A binder for this site on a bacterial DnaJ domain-containing protein faces a mixed chemical problem. The helices carry arginines beside greasy and aromatic side chains, and an adjoining loop places an aspartate next to a methionine. Covering the nonpolar parts means displacing water, ideally without leaving the neighbouring charges unpartnered. The structures and binding outcomes described here all come from computation, and none has been measured.

The target sequence is: MPVPSRDADAYAVLGVEPSASQDEIRRAYRRRVRDAHPDMGGSADAFQAVRDAFEAVGDPESRARYERTRVR

The starting binder is a 120-residue nanobody: QVQLQESGGGLVQAGGSLRLSCAASGSTDGIFFMGWYRQAPGKEREQVAGILDDGTTKYADSVKGRFTISRDNDTVYLQMNSLKPEDTAVYYCAAAKFSETPPDYIEYYWGQGTQVTVSS

Modelled complex:
Amino acid sequence: MPVPSRDADAYAVLGVEPSASQDEIRRAYRRRVRDAHPDMGGSADAFQAVRDAFEAVGDPESRARYERTRVR
Amino acid sequence: QVQLQESGGGLVQAGGSLRLSCAASGSTDGIFFMGWYRQAPGKEREQVAGILDDGTTKYADSVKGRFTISRDNDTVYLQMNSLKPEDTAVYYCAAAKFSETPPDYIEYYWGQGTQVTVSS
């Protein structure tokens, strides 16, 4: 089964449901960014994918825009 | 703001040991990572060791089995055993924390460094 790319579903990258609250998204981001940190052996690609996902859904305005253009 | 102060450097003969300390002060809540880096003259800075707030550690291959990072609250230590002349460098402490304003940015802080010199 192919693993989603960093251009894939932002919720999958963060490990949350698409129905997640903004608080749940923020907590997931903080957990994943520390686990993916390059100075702890994480990959730069994984680290950037987590940051990109948070830019997409990490605040209500961006998330609304993401949802309008999202392909399910 | 976070300030980092290294101590414990010095001159030691090959095969010897040193213990570096780095104390973080200021607004230290939210520090999730601390680490040690080193830079020899004419070379790029390289990571030596890192530790997360959950205790997870990582080491450069060149120091595995000889160096141990540990953390007690806002102080991080580097125990350096079996020192070699190629370990000679300025050693820097670093920390990463999540900012509160703006939230969720990662802020990085550096100490001023401590010299370690290993004579043959």
């Amino acid at each position: 089964m192919p693993v989603p790319s960093r251009d894939a579903d932002a919720y999958a990258v963060l490990g949350v449901e698409p129905s997640a609250s903004q608080d749940e998204i923020r907590r997931a981001y903080r957990r994943r960014v520390r686990d993916a940190h390059p100075d702890m052996g994480g990959s730069a690609d994984a680290f950037q994918a987590v940051r990109d996902a948070f830019e997409a859904v990490g605040d209500p305005e961006s998330r609304a825009r993401y949802e309008r253009t999202r392909v399910r | 703001q976070v300030q980092l102060q290294e101590s414990g450097g010095g001159l030691v003969q090959a095969g010897g040991s040193l213990r570096l300390s780095c104390a973080a002060s200021g607004s230290t809540d939210g520090i999730f990572f601390m680490g040690w880096y080193r830079q020899a003259p004419g070379k790029e800075r390289e990571q030596v060791a890192g530790i997360l707030d959950d205790g997870t550690t990582k080491y450069a291959d060149s120091v595995k089995g000889r160096f141990t990072i540990s953390r007690d609250n806002d102080t991080v230590y580097l125990q350096m055993n079996s020192l070699k002349p190629e370990d000679t460098a300025v050693y820097y402490c670093a920390a990463a924390k999540f900012s509160e304003t703006p939230p969720d940015y990662i802020e990085y802080y550096w100490g001023q460094g401590t010299q370690v010199t290993v004579s043959s």

Residues are numbered sequentially along each chain, without an antibody numbering scheme. Mutations are always in the nanobody, and target residues are marked as such.

In the starting model, Phe33, Leu52, Thr56 and Lys58 gather around the target's Met40, while framework residues Tyr37 and Gln47 hydrogen-bond to its Asp39. Phe32 lies against target Arg34, which forms salt bridges with Asp53 and Asp54. CDR3, the third binding loop, reaches across the target's helices to its His37. This design is the first running best.

Round 1 tries Gly50→Asp + Phe98→His + Ile106→Ala, and predicted binding is weaker. Gly50 sat at the edge of target Met40, Phe98 lay against target Arg30 and Val33, and Ile106 covered target Val33 and Phe47. The variant has no reliable pose, so its contacts are unknown. Less nonpolar cover for the valine and a new charge near the methionine are both plausible costs.

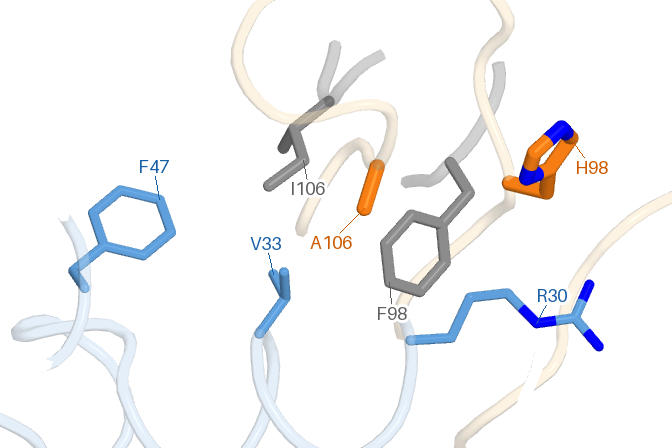
Phe98→His and Ile106→Ala near target Arg30, Val33 and Phe47, with old side chains gray, new ones orange and target residues blue. Throughout, dashed lines are the polar contacts of just the one model drawn; the text follows the consensus of the predictions, so the two can differ.

In round 2, Phe33→Thr + Asp54→Ile + Phe98→Asn also weakens predicted binding. The mutations remove the ring over target Asp39 and Met40, a charged partner of target Arg34, and the ring beside target Arg30 and Val33. No trustworthy pose emerges, and the losses cannot be weighed separately.

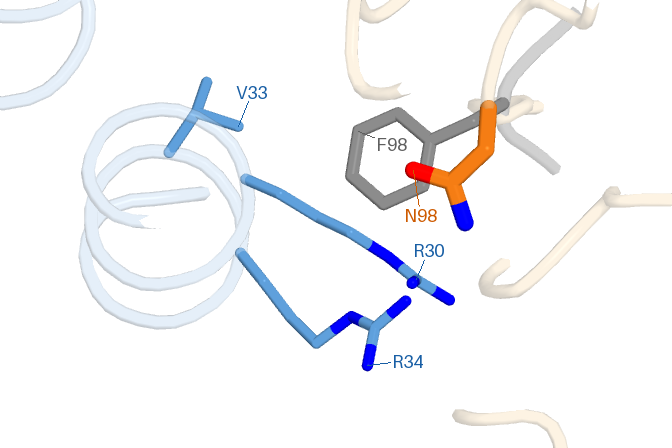
Phe98→Asn beside target Arg30, Val33 and Arg34.

Round 3 brings Thr101→Asp + Asp104→Gly, which gives stronger predicted binding and becomes the running best. Position 101 has no lasting target contact before or after. Asp104 formed salt bridges with target Arg26 and Arg30 and leaned on target Tyr29 and Phe54, whereas glycine keeps only the backbone hydrogen bond to that tyrosine. Elsewhere, Phe32 reaches target Val33 and Asp54 loses its salt bridge. The contacts do not readily explain the gain. Perhaps glycine lets the loop settle, or spares the cost of stripping water from a carboxylate, but Asp101 may contribute too.

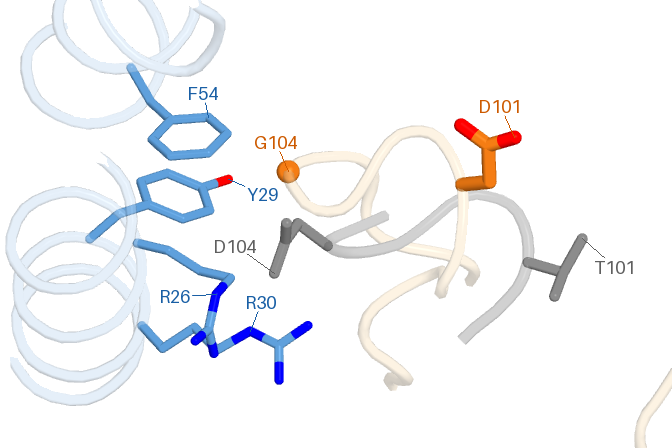
Asp104→Gly and Thr101→Asp with target Arg26, Tyr29, Arg30 and Phe54.

With Lys58→Phe + Ala96→Asp + Tyr105→Gly in round 4, predicted binding is much weaker. Lys58 rested on target Met40 and Gly41, while Ala96 and Tyr105 had no persistent target contact. The variant cannot be placed confidently. Residues that do not touch the target can still shape a loop, and any of these mutations could be responsible on this evidence.

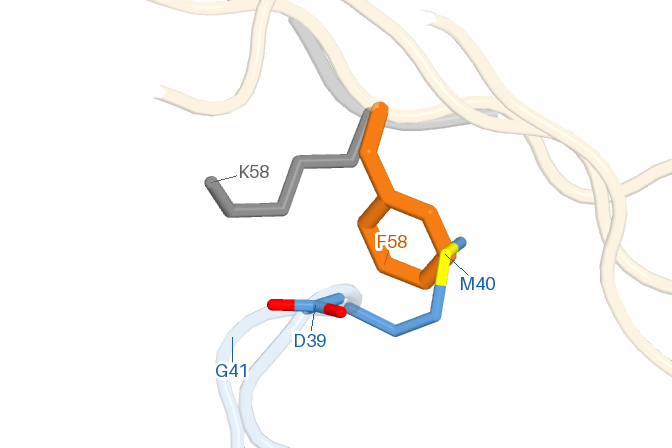
Lys58→Phe, overlaid on the earlier design's pose, near target Asp39, Met40 and Gly41.

Round 5, Ser99→Tyr + Gly104→Gln + Tyr108→Thr, leaves predicted binding far weaker, with no dependable pose. Ser99 had grazed target Arg30, Gly104 had bonded through its backbone to target Tyr29, and Tyr108 had lightly touched target His37 and Phe47. Enlarging two small residues while removing a ring may rearrange CDR3.

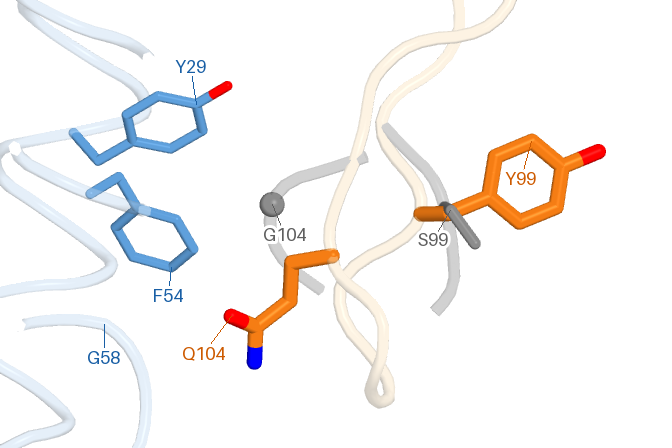
Gly104→Gln and Ser99→Tyr, overlaid on the earlier design's pose, with target Tyr29, Phe54 and Gly58.

Thr56→Trp + Phe98→Glu follows in round 6 and sharply weakens predicted binding. Thr56 had touched target Met40. Glutamate at 98 might seem a natural partner for target Arg30, but it cannot cover target Val33 as the ring did. With no reliable pose, crowding by the tryptophan is an equally open explanation.

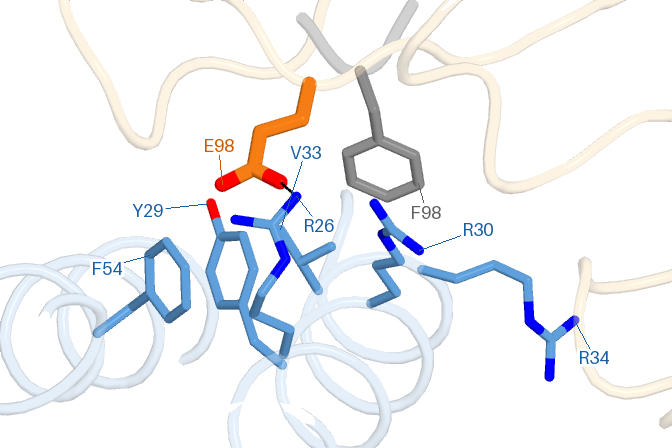
Phe98→Glu among target Arg26, Tyr29, Arg30, Val33, Arg34 and Phe54.

Round 7 combines Phe32→Tyr + Phe33→His + Phe98→Val, and predicted binding is far weaker. These phenylalanines together covered target Arg30, Val33, Arg34, His37, Asp39 and Met40. Two become more polar and one shrinks, which may erode a broad nonpolar face, though the pose is too uncertain to show it.

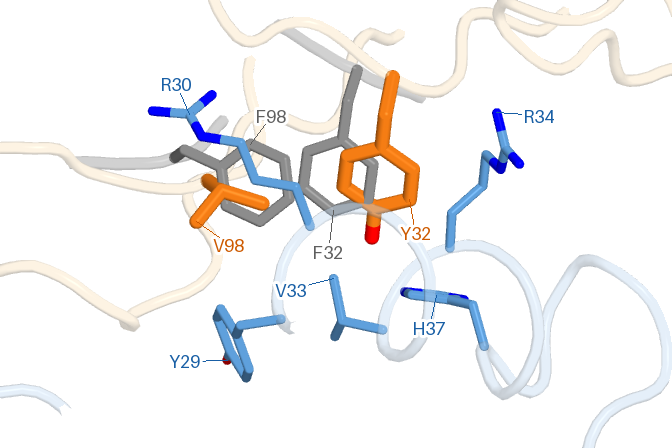
Phe98→Val and Phe32→Tyr with target Tyr29, Arg30, Val33, Arg34 and His37.

Round 8 tests Phe32→Leu alone, and predicted binding becomes much weaker. The ring lay against target Val33, Arg34 and His37, and the leucine variant finds no convincing pose. Since leucine is also hydrophobic, greasiness alone seems insufficient. A flat aromatic face, which can stack against an arginine, probably suits this spot.

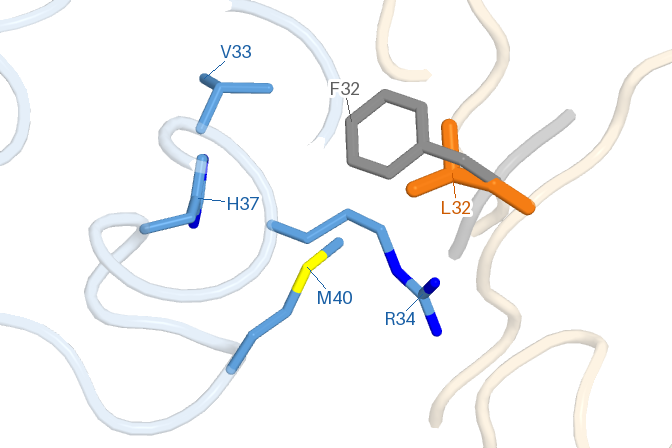
Phe32→Leu near target Val33, Arg34, His37 and Met40.

Tyr108→Leu, in round 9, likewise makes predicted binding far weaker. The tyrosine only brushed target His37 and Phe47, yet its replacement leaves no credible pose. Such light contacts explain little, so the ring or its hydroxyl may also help organize the interface.

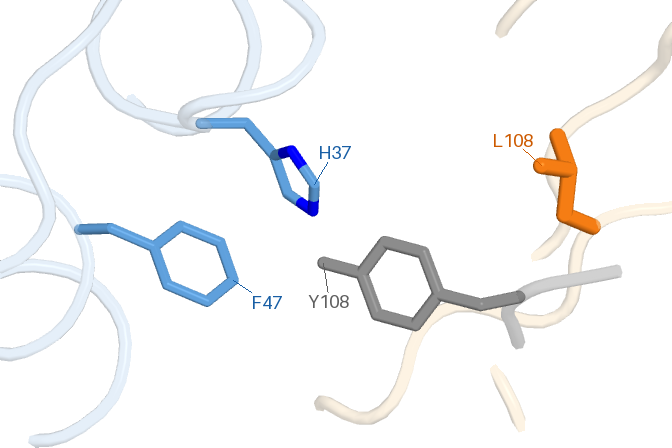
Tyr108→Leu near target His37 and Phe47.

Round 10 makes the single mutation Lys58→Phe, and predicted binding is much stronger, so this is the new running best. Phenylalanine touches the same target Met40 and Gly41 as lysine did. A rigid, uncharged ring probably fits better against methionine's polarizable sulfur and the exposed backbone at glycine. The surroundings shift too: Phe32 trades target Val33 for Met40, Tyr105 meets target Arg51, and Tyr108 settles on target His37, while Phe33 leaves target Asp39 and Thr56 leaves target Met40. The loss in round 4 can now be traced to Ala96→Asp, Tyr105→Gly or both.

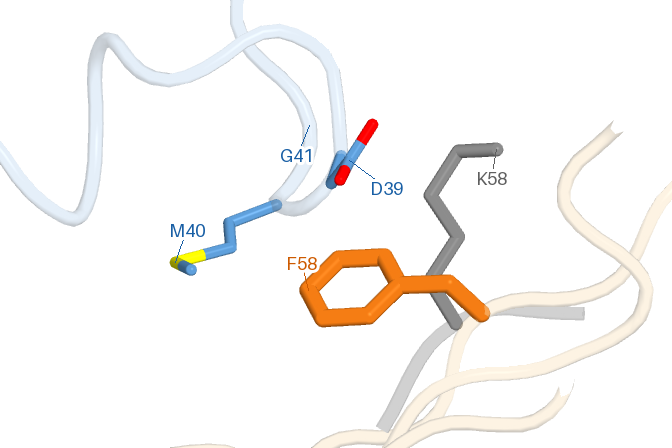
Lys58→Phe beside target Asp39, Met40 and Gly41.

In round 11, Leu52→Phe + Gly104→Tyr + Tyr108→Met makes predicted binding much weaker. Phe52 adds target Arg34 to its contact with Met40, and Tyr104 reaches target Arg26 and Phe54 while keeping the backbone bond. Asp54 regains its salt bridge, and the Pro103 backbone bonds to target Arg51. However, Met108 gives up tyrosine's contact with target His37 and its hydrogen bond to target Asp39, and Tyr37 shifts from that aspartate's side chain to its backbone. Leaving this carboxylate poorly partnered may outweigh the added contacts.

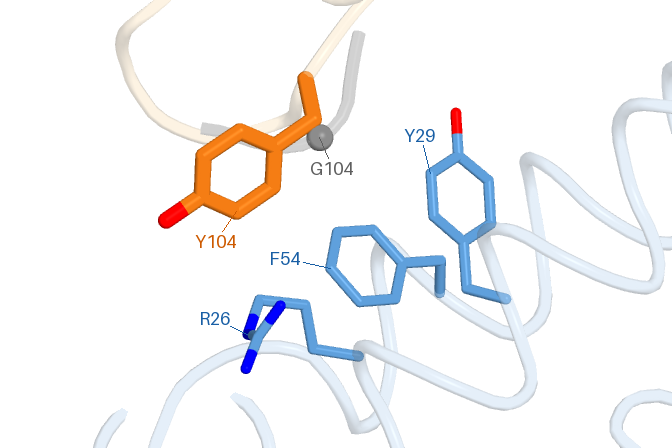
Gly104→Tyr with target Arg26, Tyr29 and Phe54.

Predicted binding is also far weaker for round 12's Phe98→Val + Pro103→Glu + Tyr105→Asn. Val98 still touches target Arg30 and gains a backbone hydrogen bond to it, but no longer reaches target Val33. Glu103 swaps proline's faint contact with target Phe54 for a backbone bond to target Arg51. Asn105 keeps a hydrogen bond to that arginine without the ring's packing, and Ile106 meets target Phe47. The new contacts apparently fail to repay the loss of two aromatic rings and proline's rigidity.

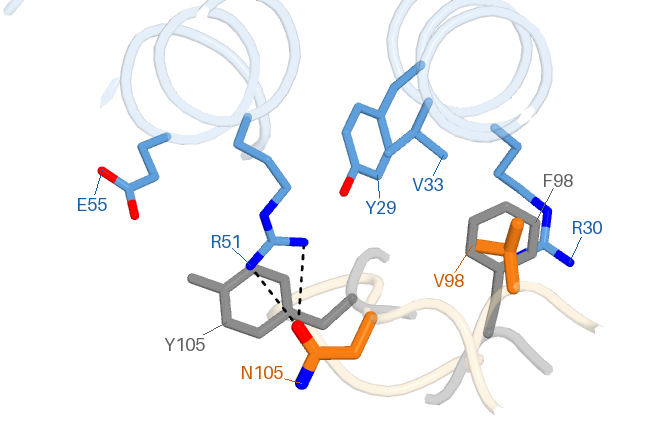
Phe98→Val and Tyr105→Asn with target Tyr29, Arg30, Val33, Arg51 and Glu55.

Round 13, Phe33→Tyr + Leu52→Met + Phe58→Tyr, leaves predicted binding essentially unchanged, and the running best stands. All three positions stay on target Met40. Met52 also reaches target Arg34, and Tyr58 adds a hydrogen bond to the backbone of target Met40. This patch seems to tolerate conservative swaps, and the new bond may merely replace one with water.

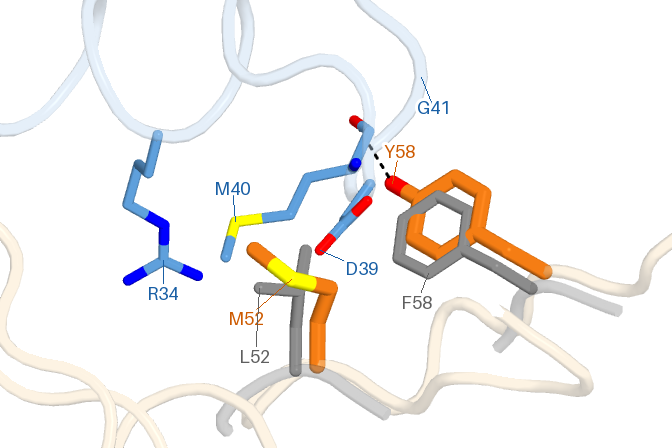
Phe58→Tyr and Leu52→Met with target Arg34, Asp39, Met40 and Gly41.

Round 14 introduces Phe98→Ser + Ile106→Met, with far weaker predicted binding. Serine gives up the packing on target Arg30 and Val33 and only skims target Arg34. Met106 lies against target Val33 and Arg34, where isoleucine made only light contacts, but Gly104 loses its backbone bond to target Tyr29. A flexible methionine may be a poor substitute for the missing ring.

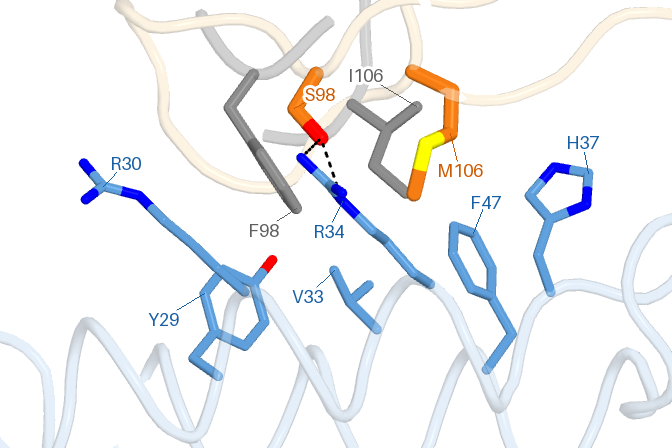
Ile106→Met and Phe98→Ser among target Tyr29, Arg30, Val33, Arg34, His37 and Phe47.

Pro102→Arg + Tyr105→Phe + Ile106→Leu strengthens predicted binding in round 15 and is carried forward as the running best. Neither residue at 102 holds a target contact. Phe105 loses tyrosine's hydrogen bond to target Arg51 and now only grazes it. Leu106 sits firmly on target Val33, which isoleucine had merely brushed, and Phe33 regains target Asp39. Leucine's different branching may fit the valine better, though the three mutations share the credit.

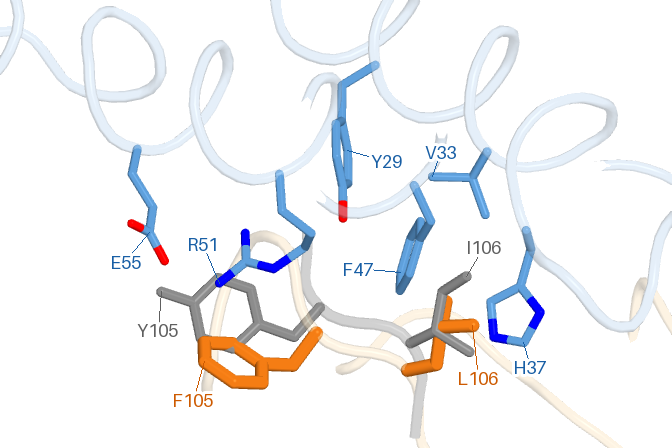
Ile106→Leu and Tyr105→Phe with target Tyr29, Val33, His37, Phe47, Arg51 and Glu55.

Round 16 tries Phe105→Gly + Tyr108→Arg, and predicted binding is much weaker. Phe105 had only slight contact with target Arg51, while Tyr108 lay on target His37 and bonded to target Asp39. Arginine could in principle pair with that aspartate, but no reliable pose supports the idea. Removing both rings may leave CDR3 too loose.

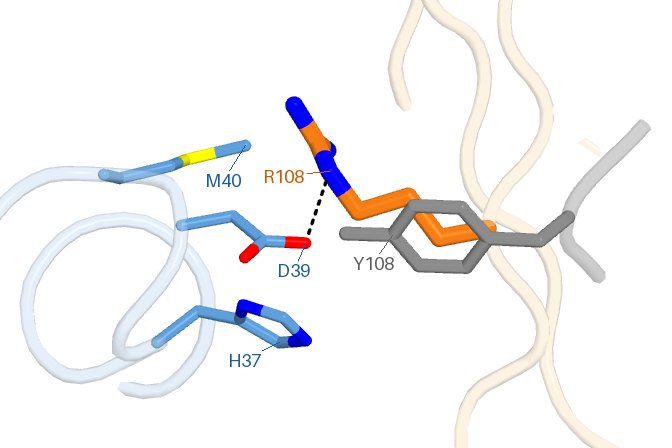
Tyr108→Arg near target His37, Asp39 and Met40.

For round 17, Phe32→Leu + Asp53→Glu + Pro103→Tyr gives far weaker predicted binding and no settled pose. Phe32 had covered target Arg34 and Met40, Asp53 had paired with that arginine, and Pro103 had rested on target Phe54. Leucine at 32 was costly alone in round 8, so this result says little about the other two mutations.

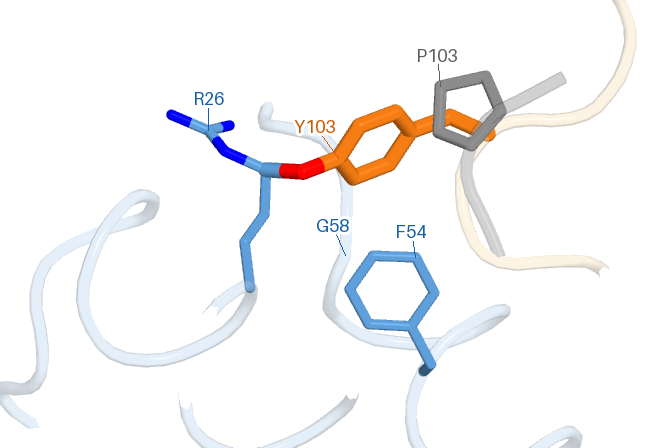
Pro103→Tyr near target Arg26, Phe54 and Gly58.

In round 18, Phe32→Arg + Gly104→Lys + Leu106→Val greatly weakens predicted binding, and the pose is again uncertain. Arg32 replaces the ring beside target Arg34, and Lys104 replaces a glycine whose backbone bonded to target Tyr29 and Arg51. Both bring positive charge to an arginine-rich surface, so repulsion is plausible. Valine may also be too short to cover target Val33 as leucine did.

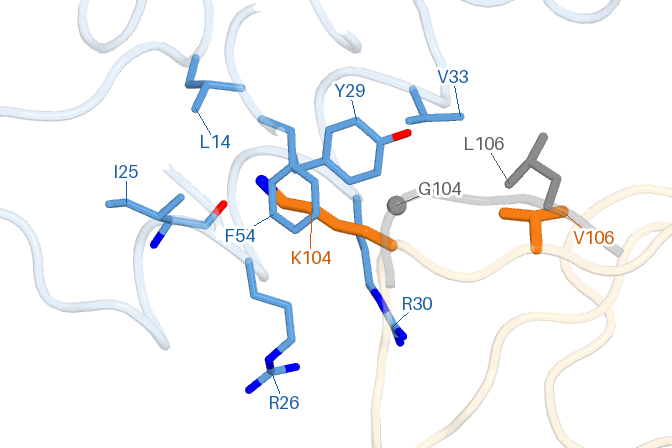
Gly104→Lys and Leu106→Val, overlaid on the earlier design's pose, with target residues including Arg26, Tyr29, Arg30, Val33 and Phe54.

The best design overall comes from round 15 and carries Lys58→Phe + Thr101→Asp + Pro102→Arg + Asp104→Gly + Tyr105→Phe + Ile106→Leu. Its interface is modelled with confidence, and its predicted binding is much stronger than at the start.

Its sequence is: QVQLQESGGGLVQAGGSLRLSCAASGSTDGIFFMGWYRQAPGKEREQVAGILDDGTTFYADSVKGRFTISRDNDTVYLQMNSLKPEDTAVYYCAAAKFSEDRPGFLEYYWGQGTQVTVSS

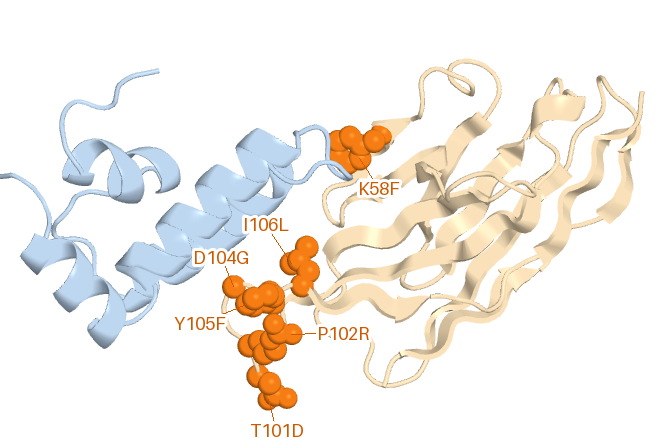
The whole final complex, with the target pale blue, the binder pale orange and side chains that differ from the start shown as orange spheres.

Around the target's Met40 and Gly41, the predictions favor nonpolar cover: an aromatic ring at binder position 58, the clearest single gain, supported by a ring at 33 and a hydrophobic side chain at 52. They favor Phe32 and Asp53 against target Arg34, and hydrogen bonds from Tyr37, Gln47 and Tyr108 to target Asp39, with the Tyr108 ring resting on target His37. On the helices, they favor Phe98 and Leu106 over target Val33, Pro103 on target Phe54, and a glycine at 104 whose backbone can bond to target Tyr29 and Arg51.

The firmest warnings are against leucine in place of the rings at 32 and 108, each tested alone. Every variant that replaces Phe98, removes the ring at 105 or enlarges Gly104 also has weaker predicted binding, though always alongside other mutations. Positive charge near the target's arginines looks risky, and the predictions give little reason to trade a well-seated aromatic ring for an extra salt bridge or hydrogen bond.